Substitutions in a nanobody directed at an EFTu-like domain

A loop histidine stood out in the modelled binding site on the translation elongation factor EFTu-like domain-containing protein, because the CDR2 loop of the starting nanobody both packed against it and hydrogen-bonded to it. No experiments were involved: all structures and binding outcomes were computed.

Target sequence: MVEEKEDKKDQPKTEPKADKQPEGKAIGKISHYFGKLGVGIVELTGGLKVGDKIAILGATTDIEQTVESLELDHKSVEEAKSGDAIGLKVKDKTREGDTVYKL

Starting nanobody (VHH): QWQLVESGGGLVQAGGSLRLSCTASGFTVGDFLMGWYRQTAGNEREWVAFIFEDILIEYADSVKGRFTISRDNAKNTVYLQMNSLKPEDTAVYYCAAEEANDDDDLHWGQGTPVTVSS

The predicted pose of the binder on its target:
Amino acid sequence: MVEEKEDKKDQPKTEPKADKQPEGKAIGKISHYFGKLGVGIVELTGGLKVGDKIAILGATTDIEQTVESLELDHKSVEEAKSGDAIGLKVKDKTREGDTVYKL
Amino acid sequence: QWQLVESGGGLVQAGGSLRLSCTASGFTVGDFLMGWYRQTAGNEREWVAFIFEDILIEYADSVKGRFTISRDNAKNTVYLQMNSLKPEDTAVYYCAAEEANDDDDLHWGQGTPVTVSS
């Protein structure tokens, strides 16, 4: 049963190729993405307003954009807060688990 | 088996109203983007309205202010209330379901024809 211990060379010593961390605060995560509309559903852990600049980052996601609209309770709102689940127009594909940062 | 069944289509005069229904079976509409598309002969289907949970509603510009999408979770049904109908709204209307985080697959109903006469 040596292979379990020998497999612990599992972490490469080489640095990751791309390791991007934005300067902004994490304020939510994508829970659903609907490609036909280009909309991500964001579960907020911080405040967000129309006009804010954001980054959406994940394993295959690297988006920077301005918040053009927010949808909550089937209506456009100017701001939303921690605990809200909101609809957000995104300019490229996102995936469940991607993190939204306010810049 | 997933199934979407539309109803409520028919012939109506311009300025009139119709209410379309779409009942889902084999799945719960909760985690799906539910919507309506329409199609005229020789053209691609075009989206009309979408609803997701109590979060998101979207309308095509051509129908804003005239059409209202809604849902009744207890009946596993979505509705399209179509008011102030115009001849250009004539089409076959399809209910569709998009699964979140999936590759562009839509689940379609069989369609319900709507004809708006001048």

Residues were numbered sequentially along each chain, without an antibody numbering scheme. Every substitution was made in the binder, and each variant was built from and compared with the current lead, initially the starting design.

D54N altered a CDR2 aspartate whose backbone was hydrogen-bonded to that of target Asp73. Taken on its own, it appeared binding-neutral in the prediction. Asn54 kept that bond and added a backbone bond to target His74, while binder Asn101 reached the backbone of target Ser31. The similarly sized amide seemed an adequate stand-in.

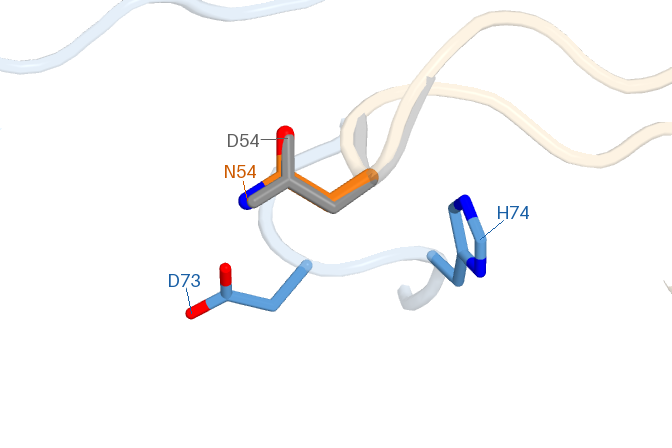
D54N beside target Asp73 and His74, with the old side chain in gray, the new one in orange and target residues in blue. Dashes in these pictures mark polar contacts in a single prediction; only those that persist from model to model count as bonds in the text.

E58K reversed the charge of a CDR2 glutamate lying near the likewise negative target Glu71. With lysine in place, predicted affinity held. Lys58 formed a salt bridge with Glu71 and rested against target Leu37. The cost of shedding water from the charged groups may have offset their attraction.

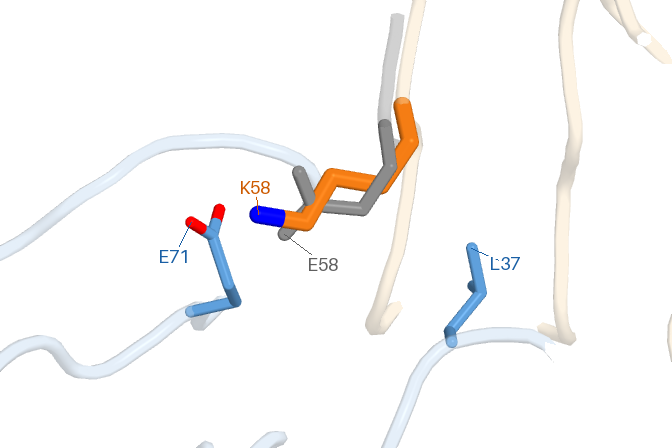
E58K with target Leu37 and Glu71.

N101D replaced a CDR3 asparagine that touched target His32 and hydrogen-bonded to the backbone of target Tyr33. Computationally, the variant bound comparably to the current lead. Asp101 lost these contacts and sat near the like charge of target Glu96. New contacts, from binder Leu56 to target Leu37 and from the backbone of binder Ile57 to target Glu71, may have compensated.

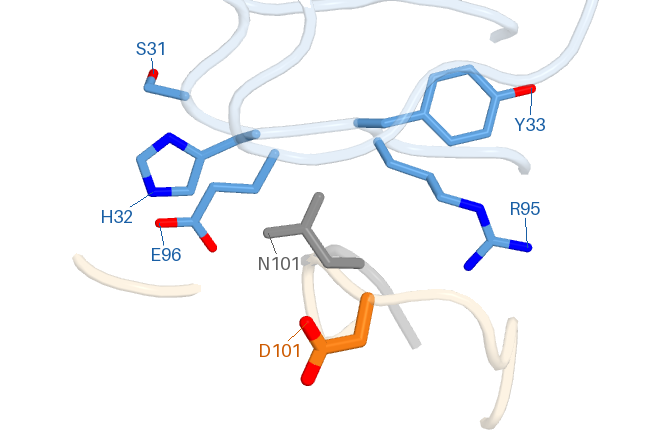
N101D with target His32, Tyr33 and Glu96.

L56H changed a CDR2 leucine that lay against target Val39 and Glu71. The computed call for binding was flat. His56 retained both neighbors and added target Gly87, while binder Glu58 traded its proximity to Glu71 for a salt bridge with target Lys89. This partly polar patch apparently accepted either side chain.

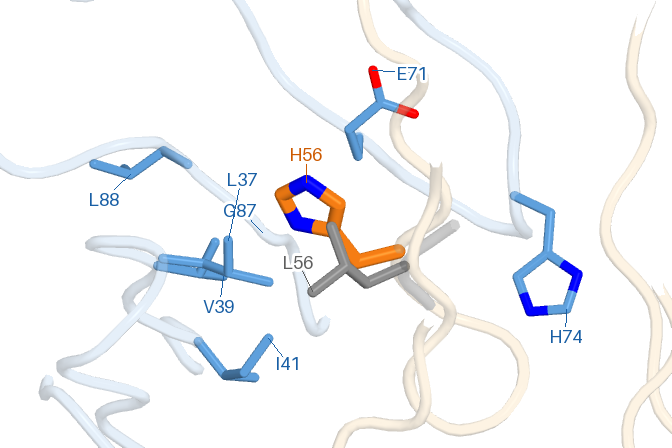
L56H with target Val39, Glu71 and Gly87.

I51L exchanged a CDR2 isoleucine in contact with target His74 for its isomer. By itself, the substitution left predicted binding about the same. Leu51 still met His74, and binder Asn101 gained a hydrogen bond to the backbone of target Ser31. The position of the side-chain branch seemed to matter little here.

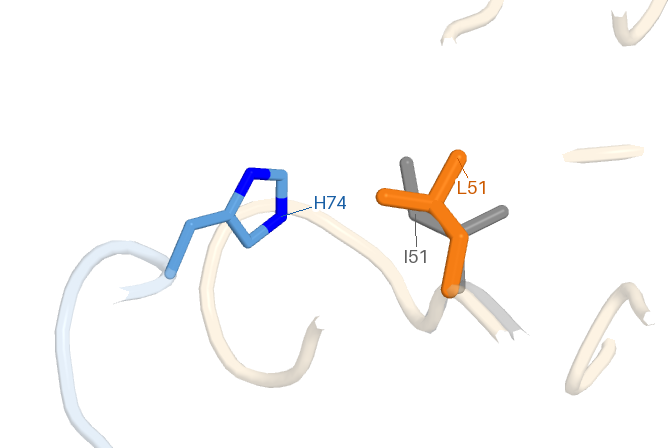
I51L with target His74.

I55T placed a smaller, polar residue in CDR2, where isoleucine had nestled against target Ile41, Ala85 and Ile86 and bonded through its backbone to target His74. When threonine was introduced, predicted affinity fell. Thr55 preserved the backbone bonding but no longer reached Ala85, and binder Asp103 lost its salt bridge to target Lys93. Threonine probably covered this nonpolar patch less well.

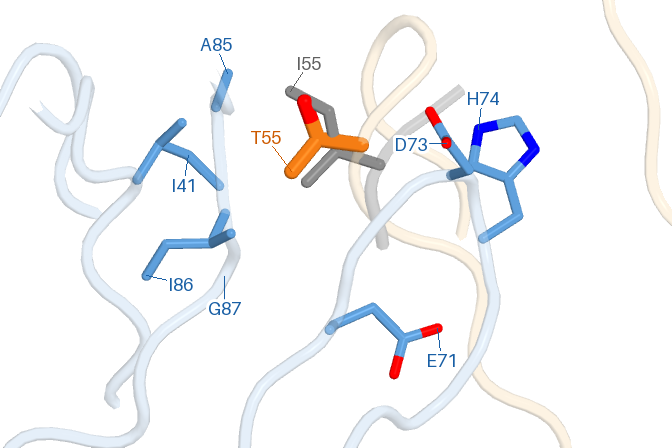
I55T with target Ile41, His74, Ala85 and Ile86.

E53R reversed the charge of a CDR2 residue that engaged target His74 through a backbone hydrogen bond. In the calculations, this variant bound more favorably than the starting design, and it became the current lead. Arg53 made the same bond and no new one, so the contacts did not explain the gain. A longer-range electrostatic benefit was possible, given the acidic residues in that target loop.

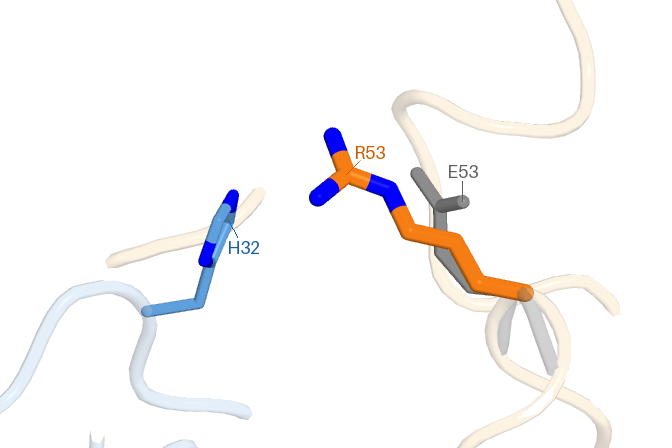
E53R with target His32.

I55L, made with Arg53 now in place, moved the branch point of the isoleucine that contacted target Ile41, Ala85 and Ile86. Predicted binding was down. Leu55 remained backbone-bonded to target His74 but lost Ile86, although binder Leu56 picked up target Leu37. Together with the threonine result, this suggested that the patch required a particular shape as well as hydrophobicity.

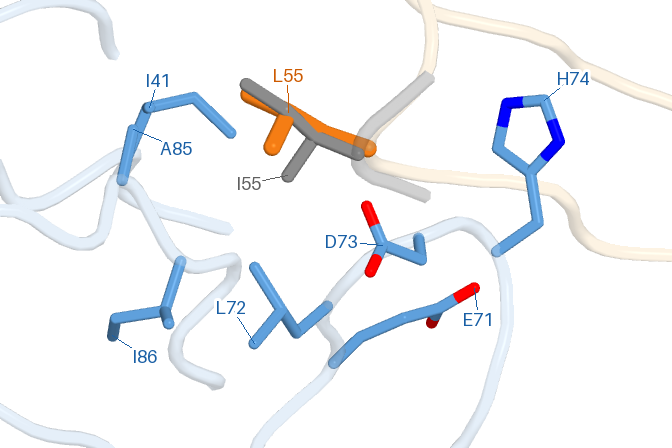
I55L with target Ile41, His74, Ala85 and Ile86.

I55H put an imidazole ring in place of the same isoleucine, again opposite target Ile41, Ala85 and Ile86. On its own, it was predicted to disfavor binding strongly. His55 lost both Ile86 and the backbone pairing with target His74. Binder Ile51 also parted from His74, and binder Glu58 from target Leu37. A rigid, polar ring probably fitted poorly enough to unsettle the surrounding loop.

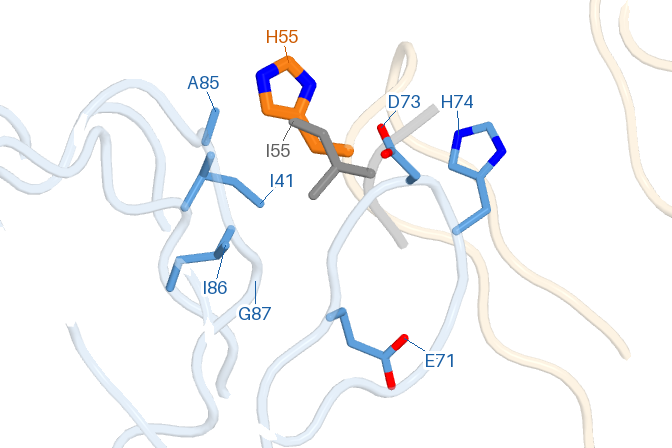
I55H with target Ile41, His74, Ala85 and Ile86.

I57Y enlarged a CDR2 residue that, in the current lead, leaned on target His74 and made a backbone hydrogen bond to target Glu71. With tyrosine in the binder, modelled affinity dropped. Tyr57 touched His74 and hydrogen-bonded to it, but the Glu71 bond disappeared, as did the contacts of binder Ile51 and Arg53 with His74. The larger ring seemed to engage the histidine at its neighbors' expense.

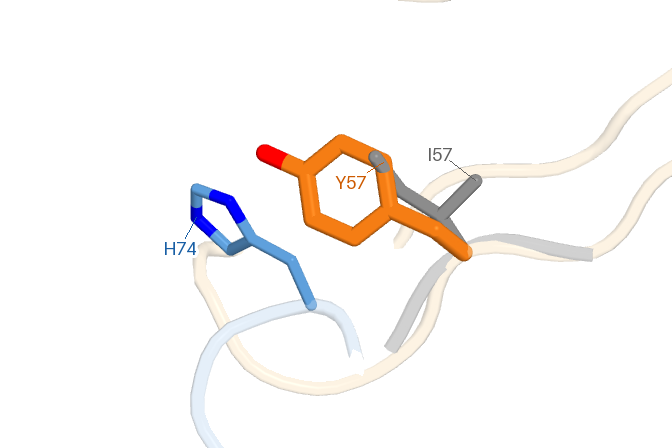
I57Y with target His74, the old binder superimposed on the new pose.

N101G removed the side chain of a CDR3 residue that by then contacted only target Tyr33, backbone to backbone. Computationally, the variant bound about as well as the current lead. Gly101 kept that hydrogen bond. As with N101D, the asparagine side chain appeared dispensable.

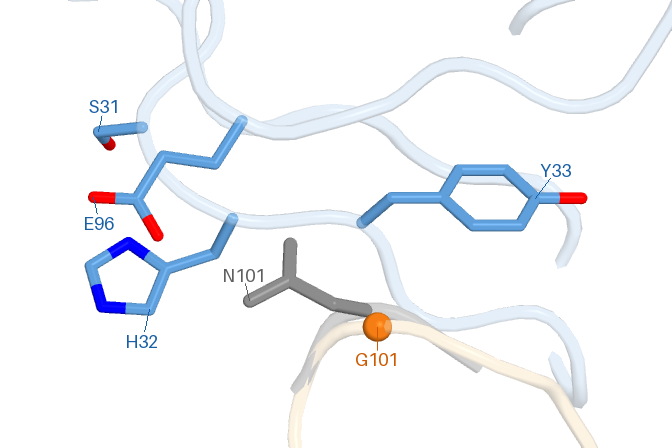
N101G with target Ser31, His32, Tyr33 and Glu96.

D54P introduced proline where the binder's aspartate paired with the backbone of target Asp73 and lay close to its negative charge. The prediction was for weaker binding. Pro54 retained the backbone bond and removed the like-charge pairing, so the contacts gave no reason for the decline. Proline's restricted geometry may have strained the loop.

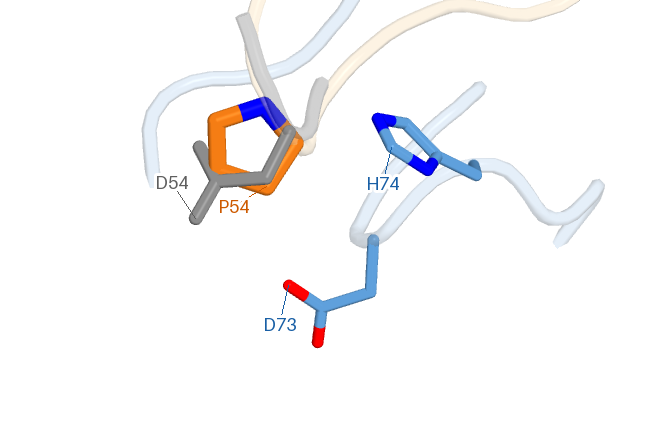
D54P with target Asp73 and His74.

D104N neutralized a CDR3 aspartate that had no persistent contact with the target. Taken alone, it appeared to favor binding in the model, and it joined E53R in the current lead. Asn104 hydrogen-bonded to target Lys93 and the backbone of target Tyr33. Binder Asp102 gained a backbone bond to Lys93 and a salt bridge with target Arg95, while binder Asn101 released Tyr33. Unlike a carboxylate, an amide can donate hydrogen bonds, which may have helped CDR3 settle against this surface.

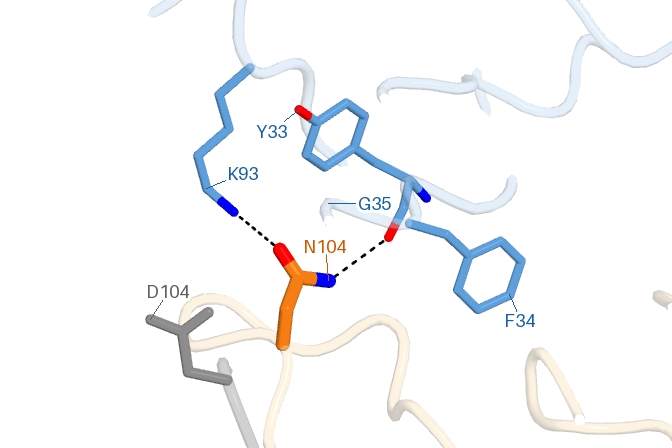
D104N with target Tyr33, Phe34, Gly35 and Lys93.

D54R placed a long, positive side chain on the CDR2 residue that was backbone-bonded to target Asp73. Once arginine was introduced, predicted affinity fell sharply. Arg54 kept the bond and even formed a salt bridge with Asp73, but binder Asn104 lost its hydrogen bond to target Lys93. Since asparagine was tolerated and proline and arginine were not, this position may have needed a short residue able to adopt the loop's conformation.

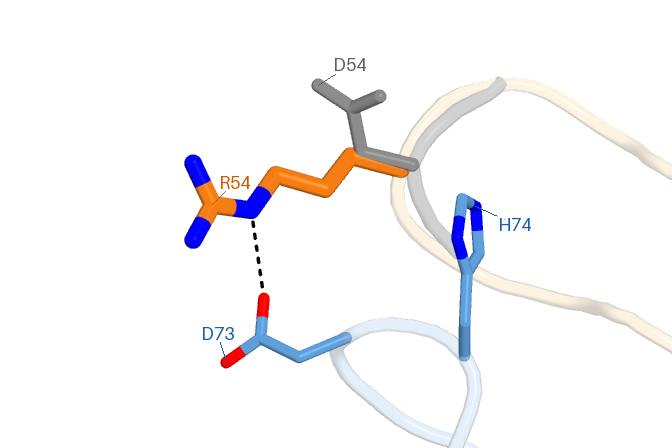
D54R with target Asp73 and His74.

F32A trimmed a CDR1 phenylalanine that only grazed target Phe34. Computationally, the variant bound more favorably than the current lead, and the substitution was carried forward. Ala32 had equally marginal contact with Phe34, leaving the gain unexplained by direct contacts. Removing the ring may have given neighboring binder loops more room.

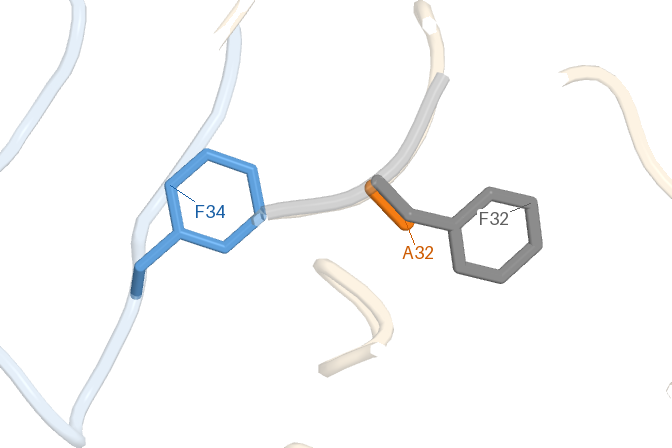
F32A with target Phe34.

E98Y replaced a CDR3 glutamate that lay along target Phe34, Gly35 and Lys36 and hydrogen-bonded to the backbone of the latter two. The computed call for binding was down. Tyr98 still touched Phe34 and Lys36 but lost Gly35 and the hydrogen bonds. Binder Glu58 also drew away from target Leu37 and Glu71, and binder Asn104 lost its bond to target Lys93. The carboxylate probably suited the loop's backbone amides in a way the aromatic ring could not.

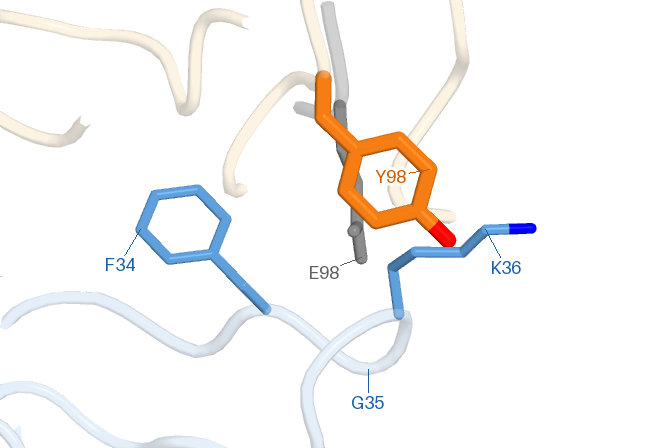
E98Y with target Phe34, Gly35 and Lys36.

F50M exchanged a CDR2 aromatic ring, seated against target Lys36 and Leu37, for a flexible thioether. In isolation, it was predicted to be binding-neutral, and it was not retained. Met50 reached the same residues, suggesting that nonpolar bulk mattered more than aromaticity.

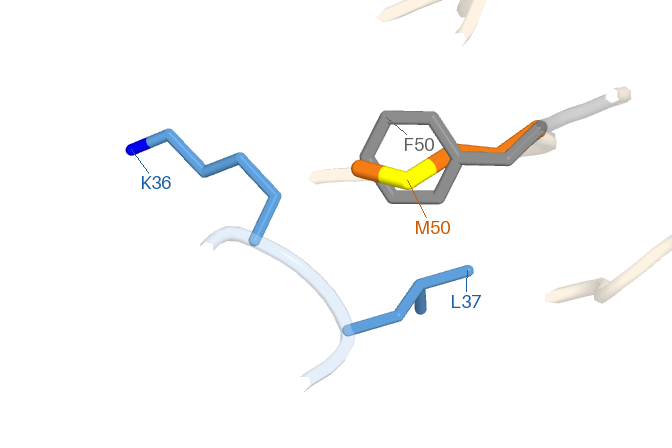
F50M with target Lys36 and Leu37.

The best design overall was F32A/E53R/D104N. It ranked far above the starting design in predicted binding, and its interface was modelled with confidence.

Final sequence: QWQLVESGGGLVQAGGSLRLSCTASGFTVGDALMGWYRQTAGNEREWVAFIFRDILIEYADSVKGRFTISRDNAKNTVYLQMNSLKPEDTAVYYCAAEEANDDNDLHWGQGTPVTVSS

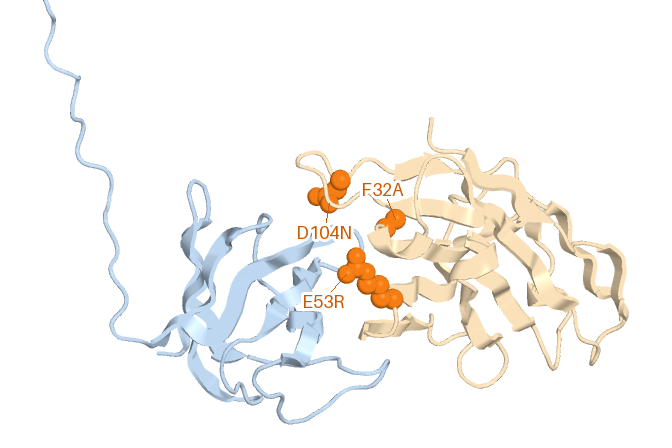
The final complex, with the target in pale blue, the binder in pale orange and the side chains of F32A/E53R/D104N as orange spheres.

Overall, the predictions favored a binder whose CDR2 backbone paired with target Asp73 and His74 while Ile55 fitted the nonpolar patch of target Ile41, Ala85 and Ile86. In the binder, isoleucine was preferred to every alternative tried at position 55, and to tyrosine at 57. Position 54 suited aspartate or asparagine, and position 53 suited arginine over glutamate. Binder Leu33, Phe52 and Ala100 covered the surface around target Phe34, although they were never varied.

Elsewhere in the binder, the models favored a small residue at 32, glutamate at 98 to bond with the backbone of target Gly35 and Lys36, and a neutral amide at 104 facing target Tyr33 and Lys93. Binder positions 50, 51, 56, 58 and 101 tolerated the replacements tried. The predictions argued against polar or differently branched residues at 55, proline or arginine at 54, and tyrosine at 57 or 98, even where such a change brought a new salt bridge or hydrogen bond.